Q: What surface of the target, ribosome-binding factor A, does this nanobody cover? These are the sequences.

Target: MHPYRRADRVAPLIQGEIARMLERGELHDPRLKKITITRVAMTDDLKLAKVYFSLIGVAAEVEEAKKGLASAKGLIKKSIGRNVYLRYVPEVEFHHDKGLEYSQRVDDLIKKIHEQDEHNPENK

Starting nanobody: EVQLVESGGGQVETGGSLRLSCQASGSILYLFLTAWFRQRPGKEREFVATIIGAGGYKTYGSSVKGRFTISRDNAKSTVYLQMNSLKPEDTAVYYCYALKGNRDSWGQGTQVTVSS

The predicted pose of the binder on its target:
Amino acid sequence: MHPYRRADRVAPLIQGEIARMLERGELHDPRLKKITITRVAMTDDLKLAKVYFSLIGVAAEVEEAKKGLASAKGLIKKSIGRNVYLRYVPEVEFHHDKGLEYSQRVDDLIKKIHEQDEHNPENK
Amino acid sequence: EVQLVESGGGQVETGGSLRLSCQASGSILYLFLTAWFRQRPGKEREFVATIIGAGGYKTYGSSVKGRFTISRDNAKSTVYLQMNSLKPEDTAVYYCYALKGNRDSWGQGTQVTVSS
Repeated sequence: MHPYRRADRVAPLIQGEIARMLERGELHDPRLKKITITRVAMTDDLKLAKVYFSLIGVAAEVEEAKKGLASAKGLIKKSIGRNVYLRYVPEVEFHHDKGLEYSQRVDDLIKKIHEQDEHNPENK
Repeated sequence: EVQLVESGGGQVETGGSLRLSCQASGSILYLFLTAWFRQRPGKEREFVATIIGAGGYKTYGSSVKGRFTISRDNAKSTVYLQMNSLKPEDTAVYYCYALKGNRDSWGQGTQVTVSS
């Protein structure tokens, strides 16, 4: 057992900083409007942060979200440097969280939300 | 696990307004979504409104669009439903809902009654 890892303490701080940037609209990218930062995994040396995201959407929206995050990487790293106390700002990678599984109830809810969006093409 | 407590329900005249609140036990910023559902007398529970993701993308059921507004205050871990131009058809028990990962949570519900 490794009862105490600095990477495990820092990862939630990075997750929180990125989530707050999204919440405050600081990234200004419509491709990111539906994403959730689901977790961050850091290397033990704190030099790399793997940032995992998910969203309600189709594969094309996931690909656009990846592009949006890549475009925002500089701003995200700058904010991490200002608000998360680290000796060096880590490299950041963005990964789609494909391991998130939905129950049938959640799947039905997501379909109903998408149905509302798709069945409103004429300004409904 | 997220615990949810609704408040703000009550009785109001047709055309009136109410604001529902839903207090969450933890940060709502990391939730995949938060939502309001309702169950009208003799009907199945139906979708009302949702806020999705950290950026707060919102969508509404067709029967309430333009009259209801979902919002949140992340600092207070609270989700709101502003209900305007209320109709007797809006009479229902309103439930707060949250999804964290693939685990859902429901509040106990708050009664809204709209009189003629």

A: It covers a target helix carrying Gln15, Ala19 and Glu23, a loop and strand from Lys33 to Thr36, the nearby Ile56, and a helix toward the C-terminus. Numbering is sequential along each chain, with no antibody scheme. All structures and effects described here come from computation, and none has been measured in an experiment.

Q: The first round makes two replacements in the binder, Y30S in CDR1 and Y57S in CDR2. What happens?

A: Predicted binding is greatly reduced. In the parent sequence, meaning the best design so far, binder Tyr30 lies against target Gln15 and Ala19, and binder Tyr57 against target Lys33 and Lys34. With both serines, no reliable complex is predicted. Losing two broad rings probably removes useful packing, but their effects cannot be separated here.

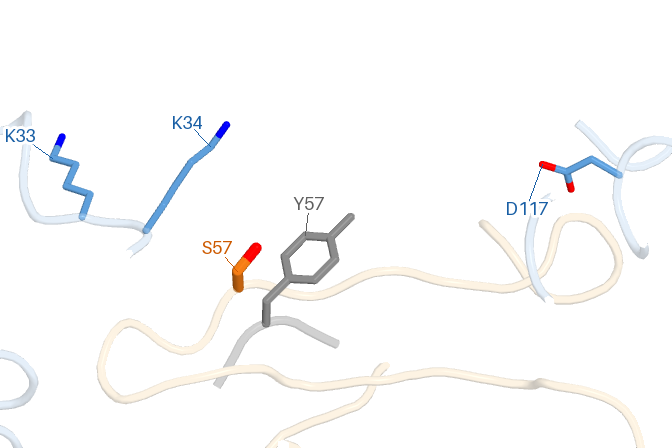
Y57S is shown with target Lys33, Lys34 and Asp117, with the old side chain gray, the new one orange and target residues blue. The close-ups each come from a single predicted structure, whose polar contacts are dashed; the description keeps to bonds found in a majority of the models.

Q: What about G55A, in CDR2?

A: Predicted binding is improved, and Ala55 enters the parent sequence. The glycine only grazes target Leu22, Glu23, Lys33 and Ile35, whereas alanine rests against Leu22 and Lys33. Its methyl group seems to fill a small space between the leucine and the hydrocarbon part of the lysine.

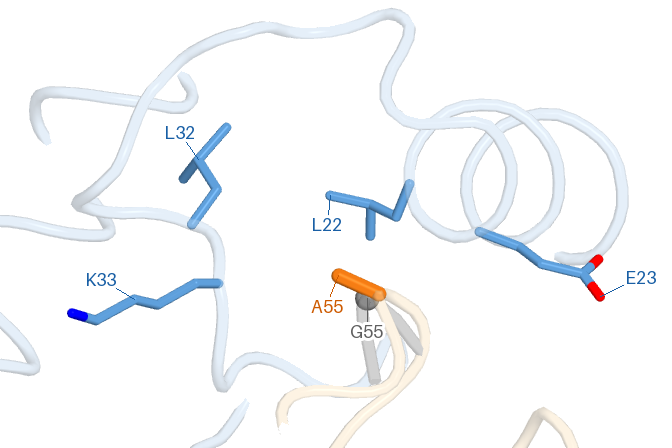
G55A is shown with target Leu22, Glu23, Leu32 and Lys33.

Q: How does I52Q, in the same loop, compare?

A: Predicted binding is essentially unchanged, so the parent sequence keeps Ile52. Glutamine retains the isoleucine's contact with target Lys34, reaches target Ile56 and hydrogen bonds to its backbone. Binder Thr50 also meets target Ile113. The cost of taking an amide out of water may offset these gains.

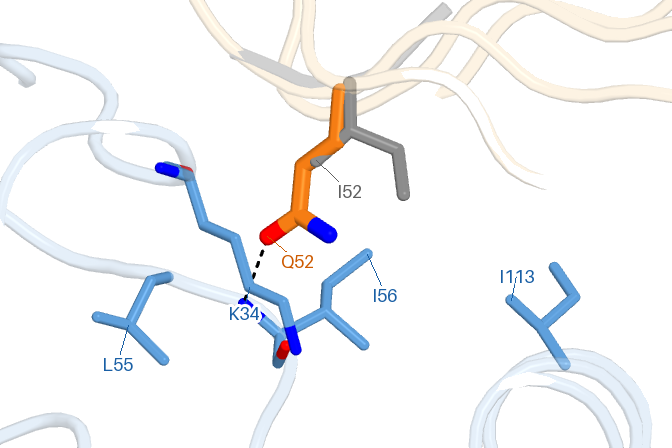
I52Q is shown with target Lys34, Leu55, Ile56 and Ile113.

Q: And F32I, in CDR1?

A: This replacement is computed to be favorable and is carried forward. Binder Phe32 touches target Thr36, Thr38, Ser54, Ile56, Leu100 and Tyr102, while isoleucine keeps only Ile56. Binder Phe47 also loses target Ile113 and Gln116, and binder Ser62 loses a backbone hydrogen bond to Gln116. The contacts do not explain the gain, though the ring may have been a tight fit.

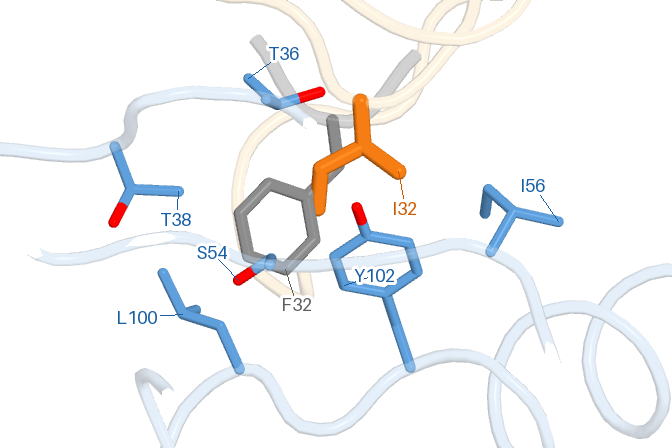
F32I is shown among target Thr36, Thr38, Ser54, Ile56, Leu100 and Tyr102.

Q: What does L31R do, one position earlier?

A: It sharply reduces predicted binding. Binder Leu31 makes a backbone hydrogen bond to target Thr36, and the arginine variant cannot be placed on the target with confidence. Arginine could form the same bond in principle, so its long, charged side chain may disturb how the loop sits.

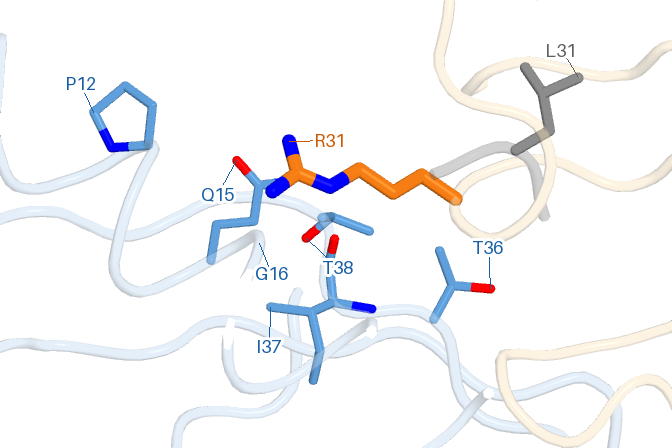
L31R is laid onto the earlier design's pose, near target Pro12, Gln15, Gly16, Thr36, Ile37 and Thr38.

Q: Suppose Y30I and L31I are made together in CDR1?

A: The pair is computed to be strongly unfavorable. Binder Tyr30 covers target Gln15, Gly16 and Ala19, but Ile30 reaches only Gln15. Binder Ile31 merely brushes target Thr36, without the backbone hydrogen bond. A salt bridge gained between binder Asp104 and target Arg105 does not compensate. Branching close to the backbone may suit this stretch poorly, although neither replacement is isolated.

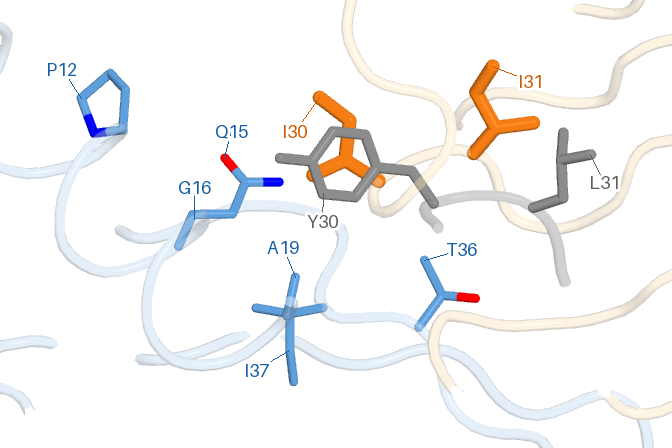
Y30I and L31I are shown with target Pro12, Gln15, Gly16, Ala19, Thr36 and Ile37.

Q: How does G101N, in CDR3, fare?

A: Predicted binding is greatly reduced, and no dependable arrangement of the complex emerges. Binder Gly101 has only a glancing contact with target Leu100, so lost packing explains little. The loop may need glycine's backbone freedom, or there may be no room for asparagine.

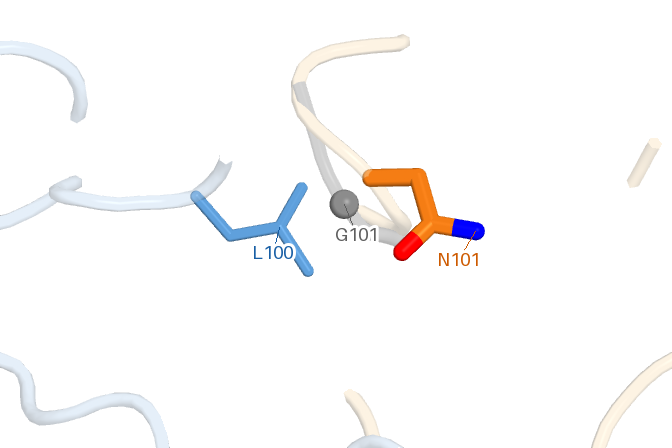
G101N is laid onto the earlier design's pose, beside target Leu100.

Q: Back in CDR2, what follows from Y57N?

A: Predicted binding is reduced. The tyrosine lies along target Lys33 and Lys34, which the shorter asparagine hardly reaches. Lysine has a long hydrocarbon stem beneath its charge, and an aromatic ring probably covers those stems better than a small amide does.

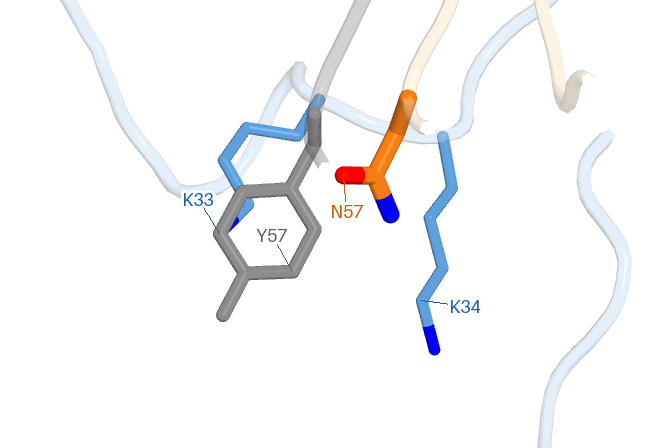
Y57N is shown with target Lys33 and Lys34.

Q: The next round combines L29S in CDR1 with Y57R. What is the result?

A: It is computed to be highly unfavorable. In the parent sequence, binder Leu29 sits against target Ala19 and Glu23, and Tyr57 against the two target lysines. The variant has no convincing placement. Serine may give up helix packing and arginine may repel the lysines, but either could dominate.

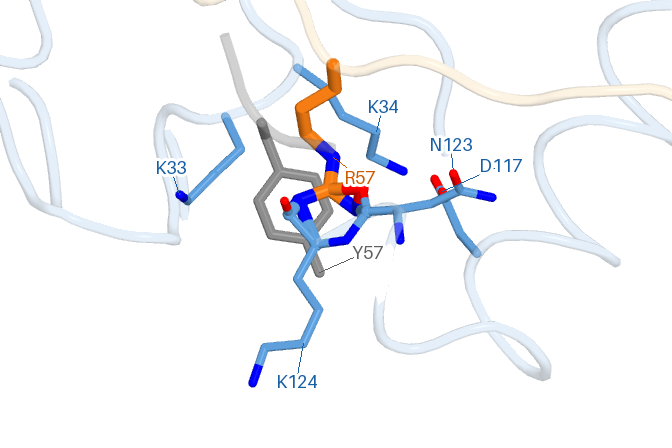
Y57R is shown with target Lys33, Lys34, Asp117, Asn123 and Lys124.

Q: What about a negative charge there, with Y57D?

A: Predicted binding is reduced, so Tyr57 stays. Aspartate forms a salt bridge with target Lys33 and still touches Lys34. Elsewhere, binder Phe47 meets target Gln116, binder Leu99 meets target Val106, and binder Asn102 hydrogen bonds to the backbone of target Glu101. A surface salt bridge competes with water and may be worth less than the ring's packing.

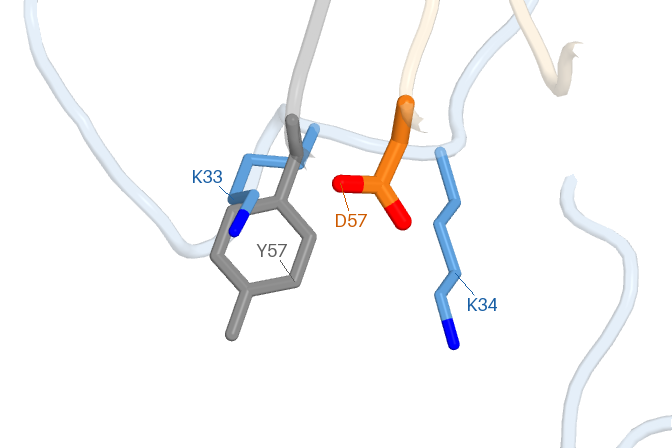
Y57D is shown beside target Lys33 and Lys34.

Q: And Y30K in CDR1 together with G53S in CDR2?

A: Predicted binding is much reduced, with no trustworthy model of the complex. Lysine removes the ring that covers target Gln15, Gly16 and Ala19. Serine adds bulk where binder Gly53 skims target Lys34, Ile35 and Thr36. Lost packing, crowding or both could be responsible.

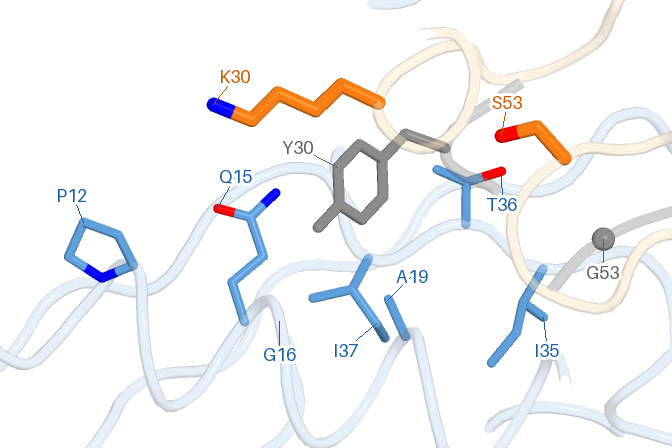
Y30K and G53S are shown with target Pro12, Gln15, Gly16, Ala19, Ile35, Thr36 and Ile37.

Q: What is the effect of I32V in CDR1?

A: It is computed to be unfavorable. Both side chains touch target Ile56, so the contacts do not distinguish them. Since phenylalanine and valine each do less well than isoleucine, the site seems to prefer a nonpolar side chain of intermediate size.

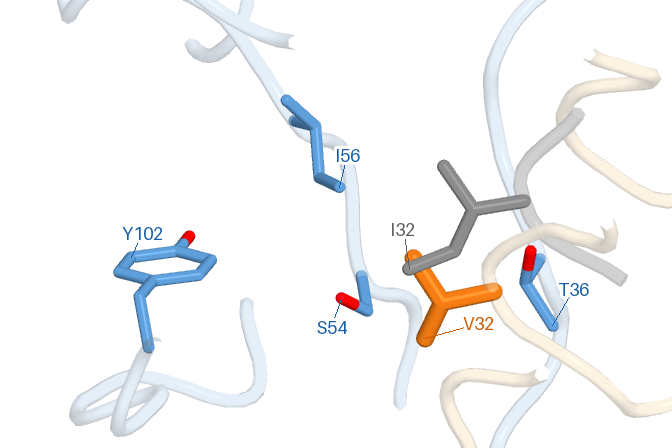
I32V is shown with target Thr36, Ser54, Ile56 and Tyr102.

Q: How does Y30I do when paired with D104E in CDR3?

A: Predicted binding is reduced. Binder Ile30 again keeps target Gln15 but loses Gly16 and Ala19. Binder Asp104 has no lasting partner, whereas Glu104 hydrogen bonds to target Ser103 and forms a salt bridge with Arg105. Binder Leu99 and Asn102 also gain contacts with target Val106 and Tyr102, respectively. Losing the tyrosine plausibly outweighs all this, though the pair cannot prove it.

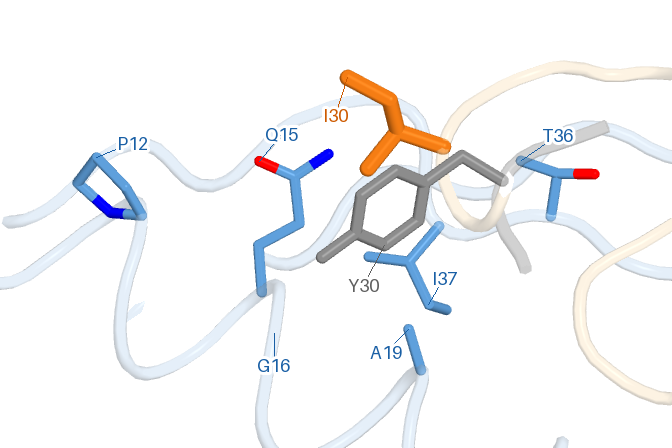
Y30I is shown with target Pro12, Gln15, Gly16, Ala19, Thr36 and Ile37.

Q: What about D104T alone?

A: Predicted binding is about unchanged, and the replacement is not adopted. Where aspartate has no persistent contact, threonine lightly brushes target Ser103 and Val106, apparently too little to matter.

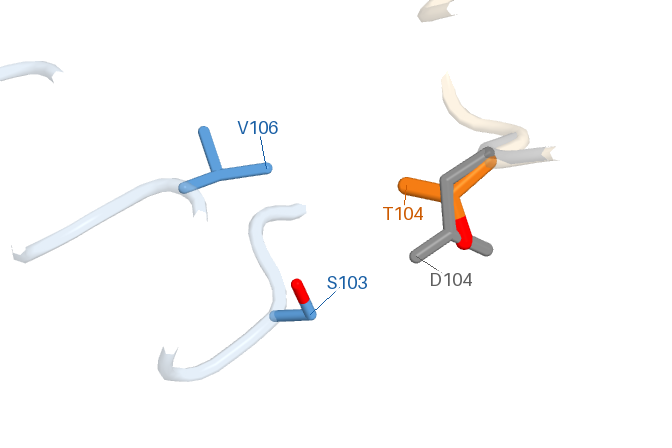
D104T is shown near target Ser103 and Val106, with the old binder laid onto the new pose.

Q: And Y30R, in CDR1?

A: This is computed to be unfavorable. Arginine keeps target Gln15 but loses Gly16 and Ala19, even as binder Phe47 gains target Ile113 and Gln116, and binder Thr59 hydrogen bonds to target Asp117. Glycine and alanine leave a shallow patch on a helix, which a flat ring probably covers better than a flexible, charged chain.

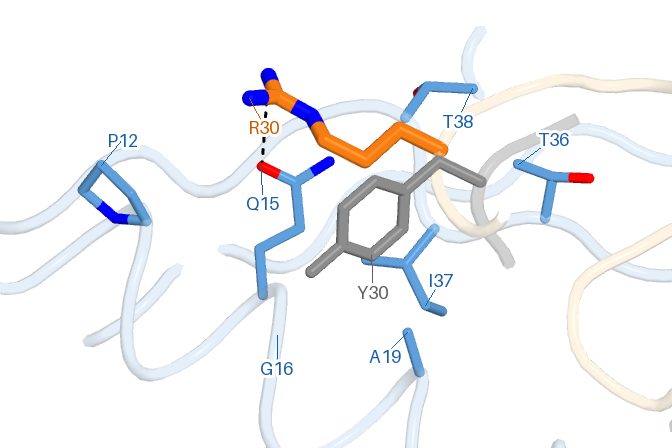
Y30R is shown with target Pro12, Gln15, Gly16, Ala19, Thr36, Ile37 and Thr38.

Q: What happens when I52Q and D104T are combined?

A: Predicted binding is improved, and both join the parent sequence. Binder Gln52 keeps target Lys34 and adds packing and a backbone hydrogen bond at target Ile56. Binder Thr104, unlike the aspartate, settles against target Val106, and binder Ile32 gains target Thr38. Each replacement is about neutral alone, so the benefit belongs to the pair, perhaps through a small adjustment in how the binder sits.

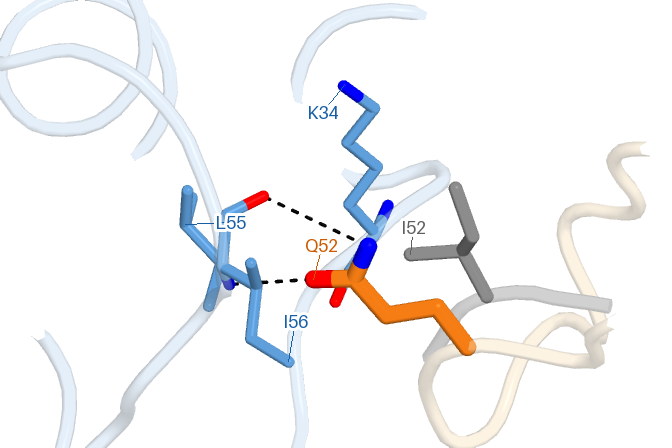
I52Q is shown with target Lys34, Leu55 and Ile56.

Q: Which design is best overall?

A: The one carrying F32I, I52Q, G55A and D104T. Its predicted binding is greatly improved over the start, and its interface is modelled with confidence.

Final nanobody: EVQLVESGGGQVETGGSLRLSCQASGSILYLILTAWFRQRPGKEREFVATIQGAAGYKTYGSSVKGRFTISRDNAKSTVYLQMNSLKPEDTAVYYCYALKGNRTSWGQGTQVTVSS

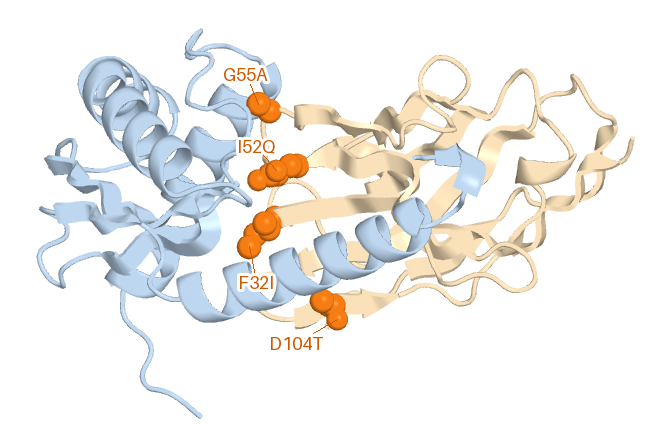
The final complex has the target in pale blue and the binder in pale orange, with side chains that differ from the start as orange spheres.

Q: So what does this target want from a binder?

A: The predictions favor tyrosine at binder position 30, over target Gln15, Gly16 and Ala19, and at 57, along target Lys33 and Lys34. They favor alanine at binder position 55, beside target Lys33, and isoleucine at 32, against target Thr36, Thr38 and Ile56. Binder Gln52 and Thr104 are favored together, offering an amide to the backbone of target Ile56 and a compact side chain to target Val106.

The best model also keeps backbone hydrogen bonds from binder Leu31 and Ala54 to target Thr36 and Ile35, respectively, while binder Leu29 and Asn74 engage target Glu23.

In the binder, the predictions argue against trading either tyrosine for the smaller or charged residues tried, shrinking Ile32 to valine, or placing arginine at 31 or asparagine at 101. None of the variants that gain a salt bridge improves predicted binding, so on this surface the predictions favor closely fitted side chains over added charge pairs.